Single and paired edits to a minibinder against a DUF4102 domain-containing protein

Target, from Gammaproteobacteria (possibly one domain of the protein): MKLCARQVAASRPMVTPYKMTDGGGLYLEVNTNGSKAWRMKYRFGGKEKRLSFGMYPLVSLADAPIIFRRVSHEYIYGSKKY

Starting binder, 66 residues: SRKERLKIYTNIMFRGQKKIQLAESPEDKREAYNAAVAALEKSGVLSSKDKKQAAGLLKEFLEENQ

Co-folded model of the target and the binder:
């Protein structure tokens, strides 16, 4: 299910960090201090890994899927090329 | 422009994490981290607060990928 602006605006910090998925391995993680980080899952060396490419709202809800597609392409293919 | 600044920022983050992941030793991983933080600072595209948050994400990645 794709995130919408209402979901992100309503998100509040909890006693533990939690994830709000946007689909395809992209998610927003809400930390206990209230910071929100855009993260993506990917595979490296046969293992599932995660990386972060920015904080909300510096990276907006509109920006995140675009960056996700670009990073996924470059990260995966970069590994294969070399 | 905002779009260009955002692209510069996210490229530094992506390249930094890639270099940390691919470095062979903990010392080389730390150097890759230091270089990425320095690139964030030199780029001038982020506020002081946003640079601190970005450096924090890079440090988190460093710790997770020893």
């Amino acid at each position: 299910m794709k995130l919408c602006a209402r979901q992100v605006a309503a998100s509040r910090p909890m006693v533990t960090p939690y994830k709000m998925t946007d689909g395809g391995g992209l998610y927003l993680e809400v930390n206990t201090n209230g910071s929100k980080a855009w993260r993506m899952k990917y595979r490296f060396g046969g293992k599932e890994k995660r990386l972060s490419f920015g904080m909300y709202p510096l990276v907006s809800l509109a920006d995140a899927p675009i960056i996700f597609r670009r990073v996924s392409h470059e990260y995966i293919y970069g590994s294969k090329k070399y | 422009s905002r779009k260009e600044r955002l692209k510069i920022y996210t490229n530094i983050m992506f390249r930094g994490q890639k270099k940390i992941q691919l470095a062979e030793s903990p010392e080389d991983k730390r150097e890759a981290y230091n270089a990425a933080v320095a690139a964030l600072e030199k780029s001038g595209v982020l506020s002081s607060k946003d640079k601190k948050q970005a450096a924090g994400l890079l440090k988190e990645f460093l710790e997770e990928n020893q």

The site covered target strands carrying Tyr42, Phe44 and the stretch from Lys49 to Met55, a loop around Leu58, and a helical surface including Asp63, Ile67 and Val71. The binder met it with helices 1 and 3. All structures and effects on binding came from computational prediction, and none was measured. Each candidate was made from the running best and compared with it. Edited positions are the binder's, and the residues they touch are the target's.

The first candidate was Y9L/F61V. Tyr9, in helix 1, had packed against Gly54 and Leu58, and Phe61, in helix 3, against Leu51. Predicted affinity decreased sharply. Leu9 kept only Leu58, Val61 had no steady contact, and binder Gln21 lost its packing on Tyr42 and Phe44. The smaller side chains probably left gaps, though their effects could not be separated.

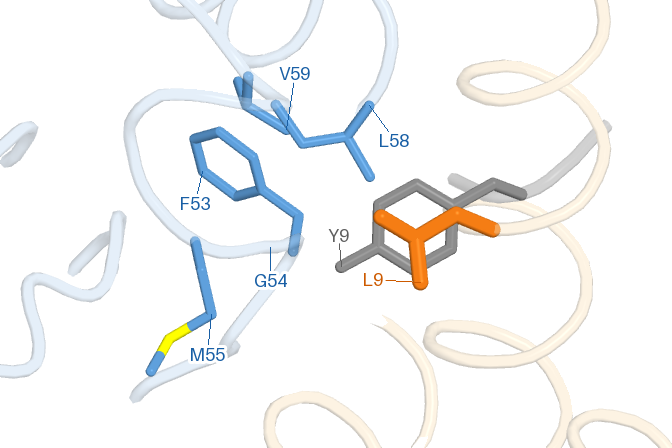
Y9L near target Gly54 and Leu58, with the old side chain gray, the new one orange and target residues blue. These views use one predicted model apiece and draw its polar contacts as dashes; the discussion ignores those that don't recur across predictions.

T10I/F14K altered helix 1, where Thr10 had touched Ile67 and hydrogen-bonded to Arg70, and Phe14 had rested on Val71. Predicted binding was essentially unchanged, and the starting design stayed. Ile10 packed on Phe53 and Ile67, while Lys14 formed a salt bridge with Glu74 but sat near the like-charged Arg70. Gains and losses may have cancelled.

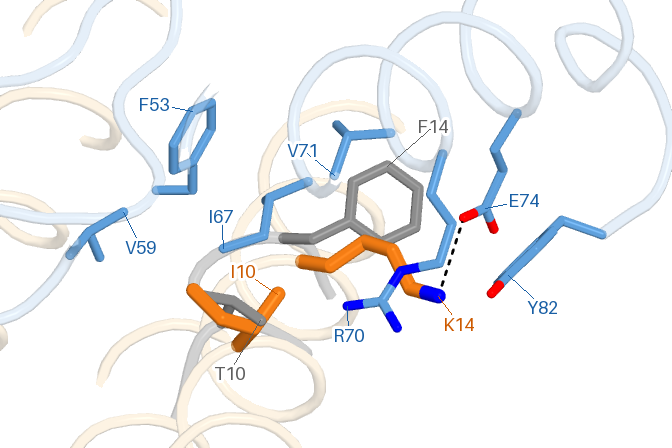
T10I/F14K with target Phe53, Ile67, Arg70, Val71 and Glu74.

N65Y replaced an asparagine at the end of helix 3 that had hydrogen-bonded to target Lys49. It scored far below the running best. Tyr65 packed against that lysine and hydrogen-bonded to Tyr42 instead. A small polar partner may suit the lysine better, but the contacts did not explain so large a drop.

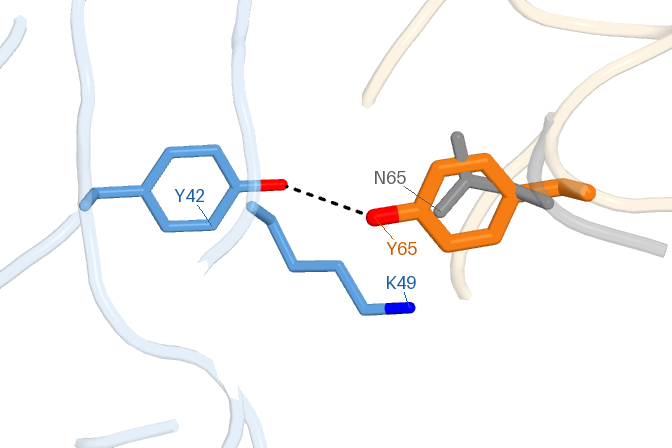
N65Y with target Tyr42 and Lys49.

In helix 3, D50L changed an aspartate that had lain against Leu58. The edit was predicted to be deleterious. Leu50 touched the same residue, but binder Tyr9 no longer did, so the new leucine may have displaced an existing contact without adding any.

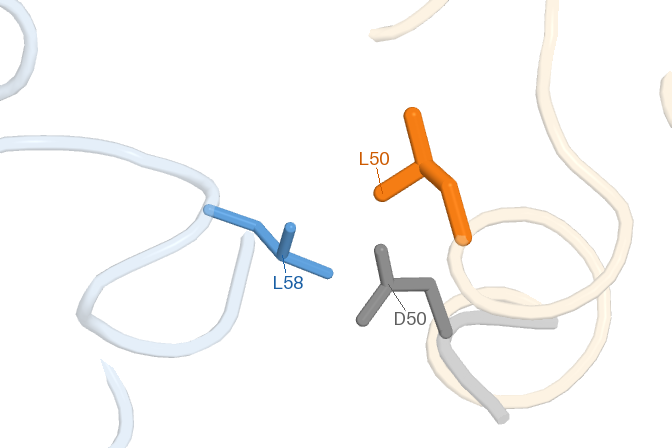
D50L beside target Leu58.

N11E put a charge on a helix 1 position that had hydrogen-bonded to Arg70. It was predicted to be neutral and was not kept. Glu11 made a salt bridge with Arg70, an attraction perhaps offset by the nearby negative charge of Glu74.

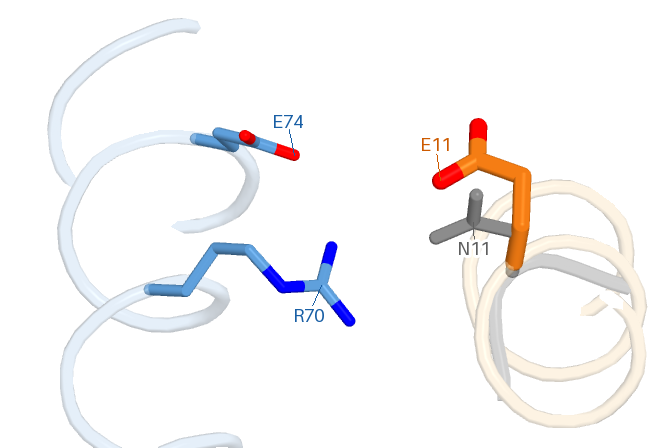
N11E with target Arg70 and Glu74.

F61L changed only the phenylalanine that packed on Leu51. Predicted binding was greatly reduced. Leu61 found no steady partner, and binder Gln21 and Leu22 both lost their packing on Phe44. Although also hydrophobic, leucine apparently lacked the reach and flat surface needed to seat this end of the interface.

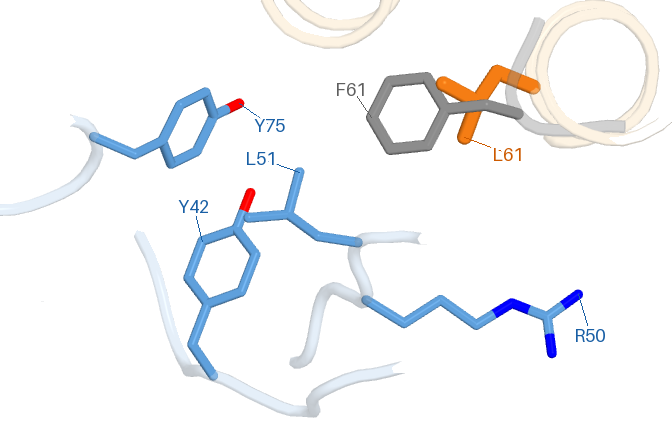
F61L with target Tyr42, Arg50, Leu51 and Tyr75.

L6R/F14M edited two helix 1 residues: Leu6, which had packed on Asp63 and Ile67, and Phe14, which had touched Val71. Predicted affinity increased, and this candidate became the running best. Arg6 lay along Leu58 and Val59 and took over a salt bridge to Asp63 from binder Arg2. Met14 reached Leu51, Phe53, Val71 and Tyr75, and binder Tyr9 gained Phe53 and Met55, while the hydrogen bonds to Arg70 disappeared. Helix 1 seemed to settle more fully onto the hydrophobic surface, though this candidate alone could credit neither edit.

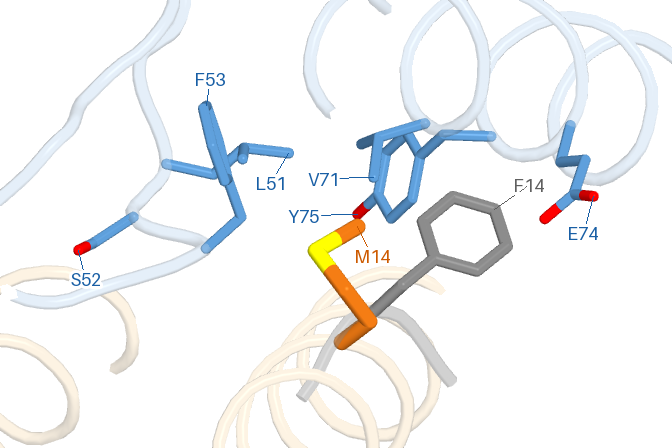
F14M among target Leu51, Phe53, Val71 and Tyr75.

A54R/F61M followed in helix 3, where Ala54 had only grazed Met55 and Phe61 still lay on Leu51. The candidate scored far below the running best. It could not be placed reliably on the target, so no new contacts could be read. Either the bulky arginine or the missing ring could have been responsible.

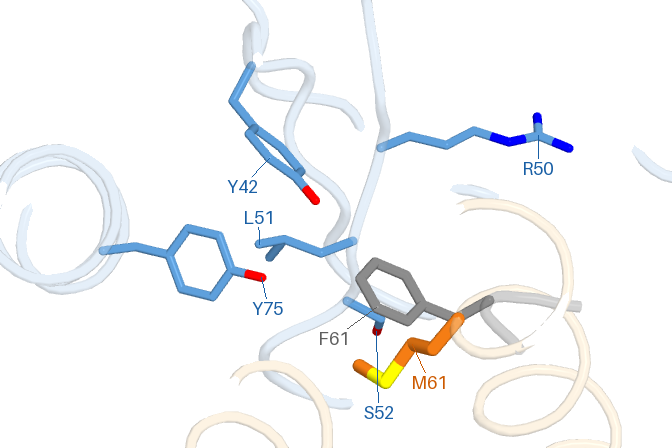
F61M, laid onto the earlier design's pose, near target Tyr42, Leu51 and Tyr75.

Q53K replaced a helix 3 glutamine that had hydrogen-bonded to Asn31 and packed on Asn31, Ser35 and Met55. Predicted affinity decreased. Lys53 kept the packing and traded the hydrogen bond for a salt bridge with Glu29, while binder Phe61 came off Leu51. The new charge pair may have drawn the helix out of position.

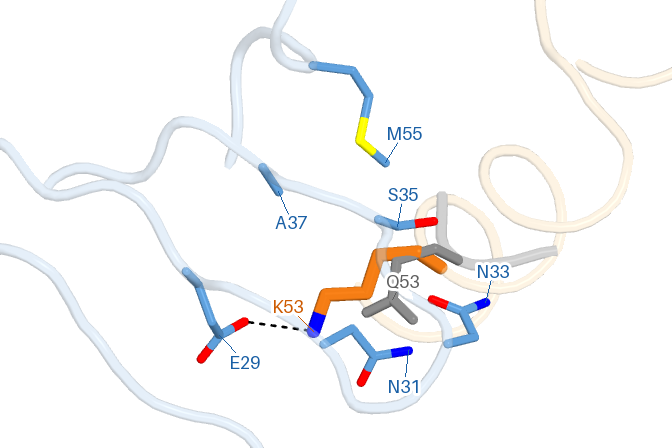
Q53K with target Glu29, Asn31, Ser35 and Met55.

Q17E/F61L changed two residues that both touched Leu51, with Gln17 of helix 1 also hydrogen-bonding to the Ser52 backbone. The pair was predicted to be strongly deleterious. No trustworthy binding mode emerged. Glutamate lacks glutamine's hydrogen-bond donor, but F61L had already been costly alone, leaving the effect of Q17E unknown.

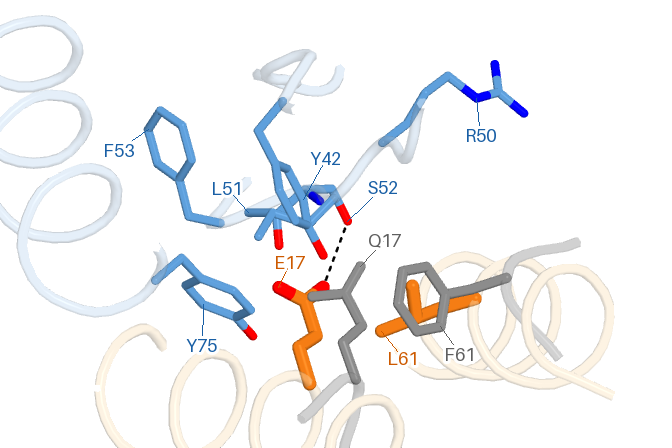
Q17E/F61L with target Leu51, Ser52 and Phe53.

D50S/L57M altered helix 3, where, in the running best, Asp50 hydrogen-bonded to Ser35 and Leu57 packed on Arg39. Predicted binding was much reduced. Ser50 merely brushed Met55, Met57 lay against Ala37, Ser52 and Met55, and binder Phe61 again left Leu51. The helix had possibly shifted, through either edit or both.

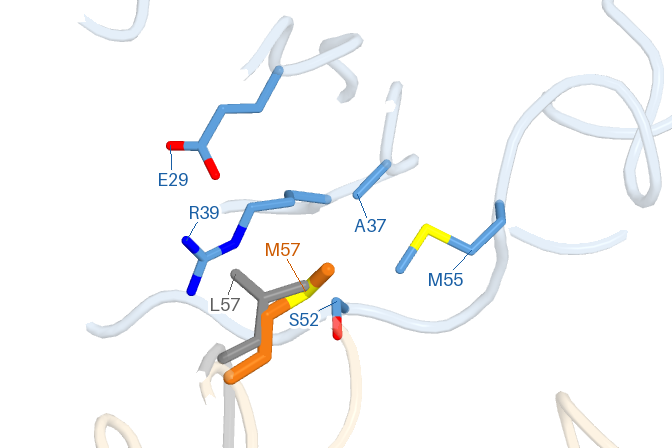
L57M with target Ala37, Arg39, Ser52 and Met55.

F61L was then tried alone in the presence of Arg6 and Met14, again replacing the ring on Leu51. Predicted affinity decreased steeply. Leu61 made only glancing contact with target Arg50, and binder Gln21 lost Phe44. The remodelled helix 1 evidently could not make up for the ring.

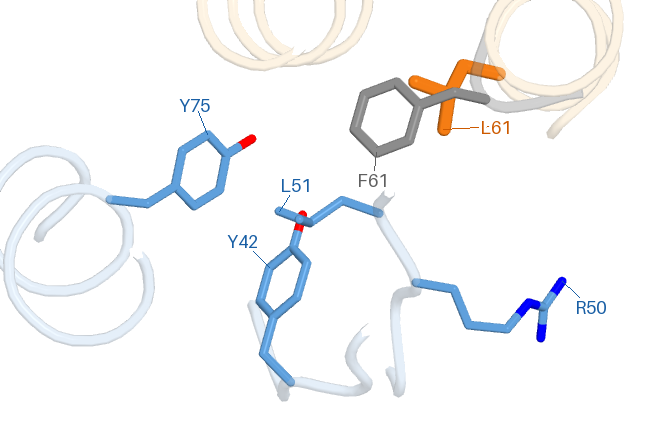
F61L near target Arg50 and Leu51.

T10V removed the hydroxyl from Thr10, which by now packed on Phe53 and hydrogen-bonded to its backbone. The candidate scored about level with the running best and was not adopted. Val10 sat loosely among Phe53, Val59, Ile67 and Arg70. Together with the earlier isoleucine, this suggested that a branched side chain could serve without the hydrogen bond.

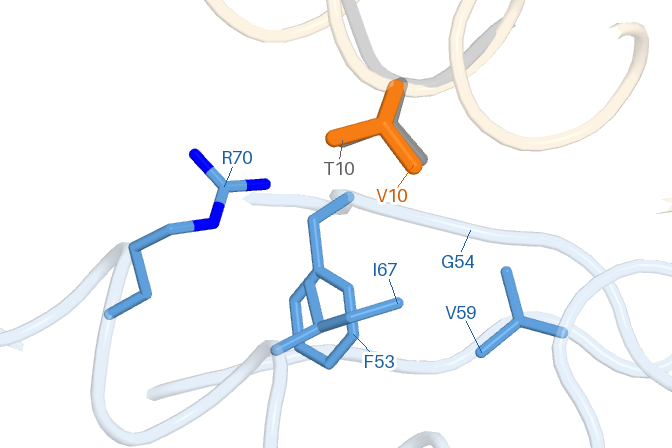
T10V with target Phe53, Val59, Ile67 and Arg70.

M14I replaced the methionine lying among Leu51, Phe53, Val71 and Tyr75. Predicted binding was reduced. Ile14 held Phe53 and Val71 but missed Leu51 and Tyr75, and binder Thr10 lost its contacts with Phe53. The shorter, branched side chain probably could not span the patch.

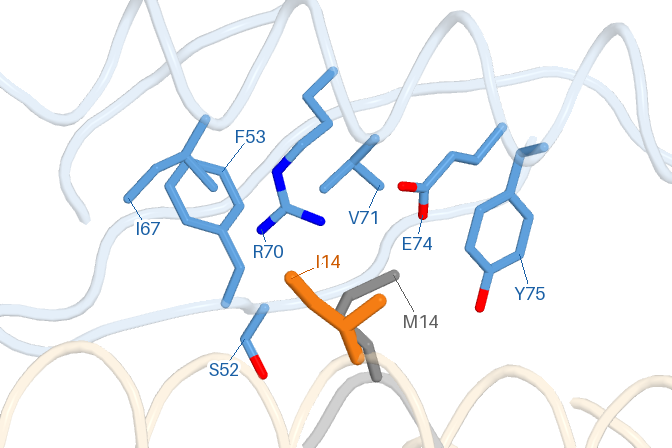
M14I with target Phe53, Val71 and Tyr75.

M14F put the original phenylalanine back into that same patch while keeping Arg6. It scored far below the running best. Phe14 packed on Leu51, Phe53, Ile67 and Val71 but not Tyr75, and binder Thr10 again lost Phe53. This isolated a predicted benefit of methionine alongside Arg6, probably because its long, flexible chain fitted where a rigid ring did not.

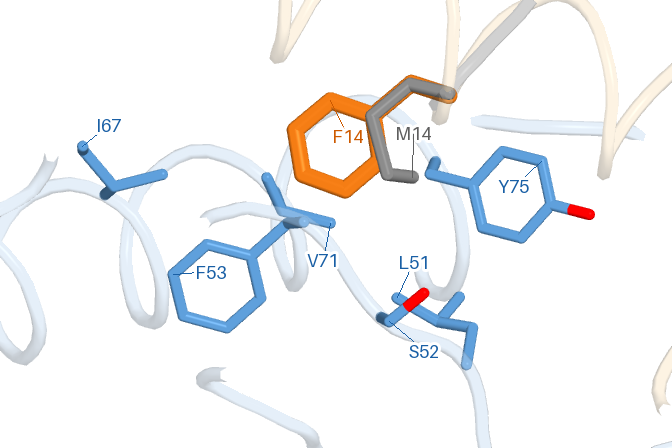
M14F among target Leu51, Phe53, Ile67, Val71 and Tyr75.

R2K/R5F edited the start of helix 1, where Arg2 had hydrogen-bonded to the Pro57 backbone and Arg5 had packed on Leu58. The combination was predicted to be deleterious. Lys2 made no lasting contact. Phe5 stayed on Leu58, but binder Arg6 lost Leu58 and Val59, and Tyr9 lost Met55. One or both edits appeared to loosen the hold on this loop.

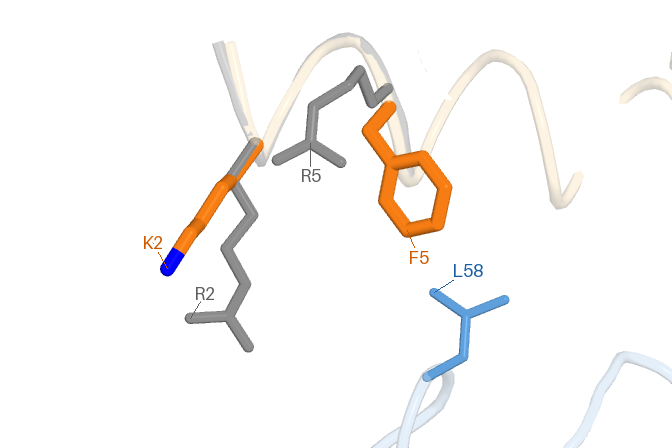
R2K/R5F beside target Leu58, with the old binder laid onto the new pose.

Q21E changed a helix 1 glutamine that had hydrogen-bonded to Tyr42 and packed on Tyr42 and Phe44. Predicted binding was improved, making this the running best. Glu21 kept those contacts, added a salt bridge to target Lys49, and both packed on and hydrogen-bonded to Tyr75. Binder Lys18 also gained a hydrogen bond to the Tyr75 backbone. A carboxylate likely suited this cluster of tyrosine hydroxyls and positive charge, with little change in shape.

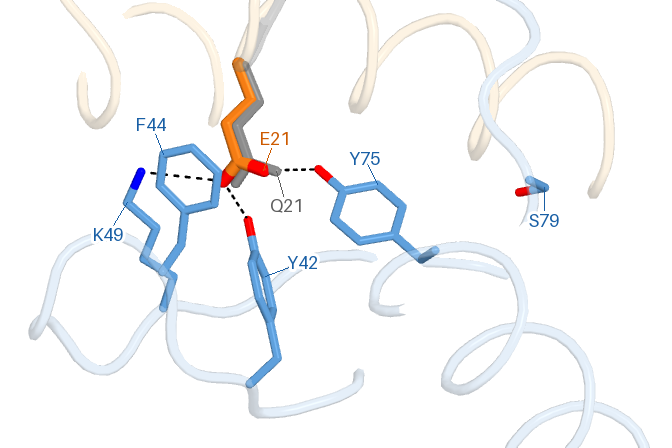
Q21E with target Tyr42, Phe44, Lys49 and Tyr75.

E21V substituted valine for the glutamate engaging Tyr42, Phe44, Lys49 and Tyr75 of the target. Predicted affinity decreased greatly. Val21 touched only Phe44, while binder Lys18 lost Tyr75 and Leu22 lost Phe44. Despite its aromatic surroundings, the position seemed to need the length and polar tip that glutamine and glutamate share.

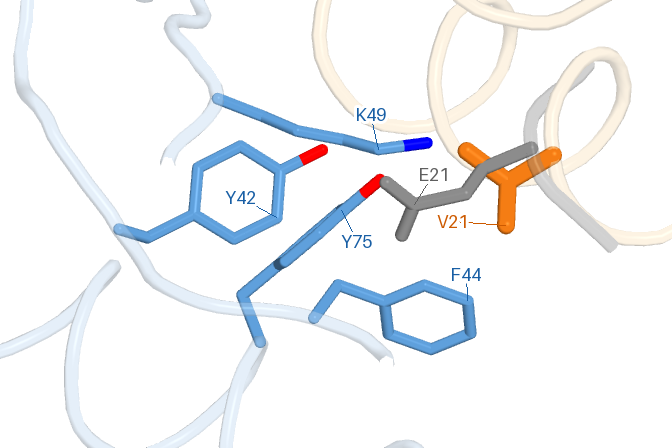
E21V with target Tyr42, Phe44, Lys49 and Tyr75.

The best design overall carried L6R/F14M/Q21E. It scored far above the starting binder, and its interface was predicted with confidence.

Final binder: SRKERRKIYTNIMMRGQKKIELAESPEDKREAYNAAVAALEKSGVLSSKDKKQAAGLLKEFLEENQ

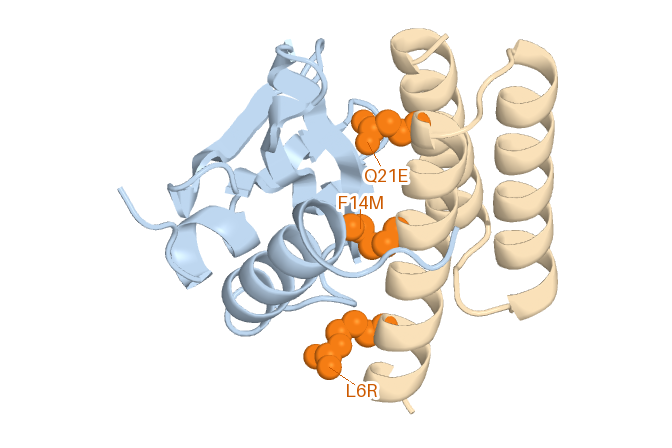
The final complex, with the target pale blue, the binder pale orange and side chains that differ from the start as orange spheres.

The predictions favored three binder side chains most clearly: an aromatic ring at position 61 against target Leu51, a flexible methionine at 14 spanning target Leu51, Phe53, Val71 and Tyr75, and a glutamate at 21 meeting target Tyr42, Lys49 and Tyr75. Binder Arg2, Arg5, Arg6 and Tyr9 held the region around target Leu58, with Arg6 paired to target Asp63, although none was tested alone. In helix 3, the predictions preferred the polar Asp50, Gln53 and Asn65 to the replacements tried. Binder positions 10 and 11 tolerated conservative changes.

The predictions argued against aliphatic residues at binder position 61, isoleucine or phenylalanine in place of Met14, and a short nonpolar residue at 21. An added salt bridge was not enough in itself: the one from Glu21 accompanied a predicted gain when existing contacts survived, whereas those that replaced a hydrogen bond or lay beside a like charge brought none.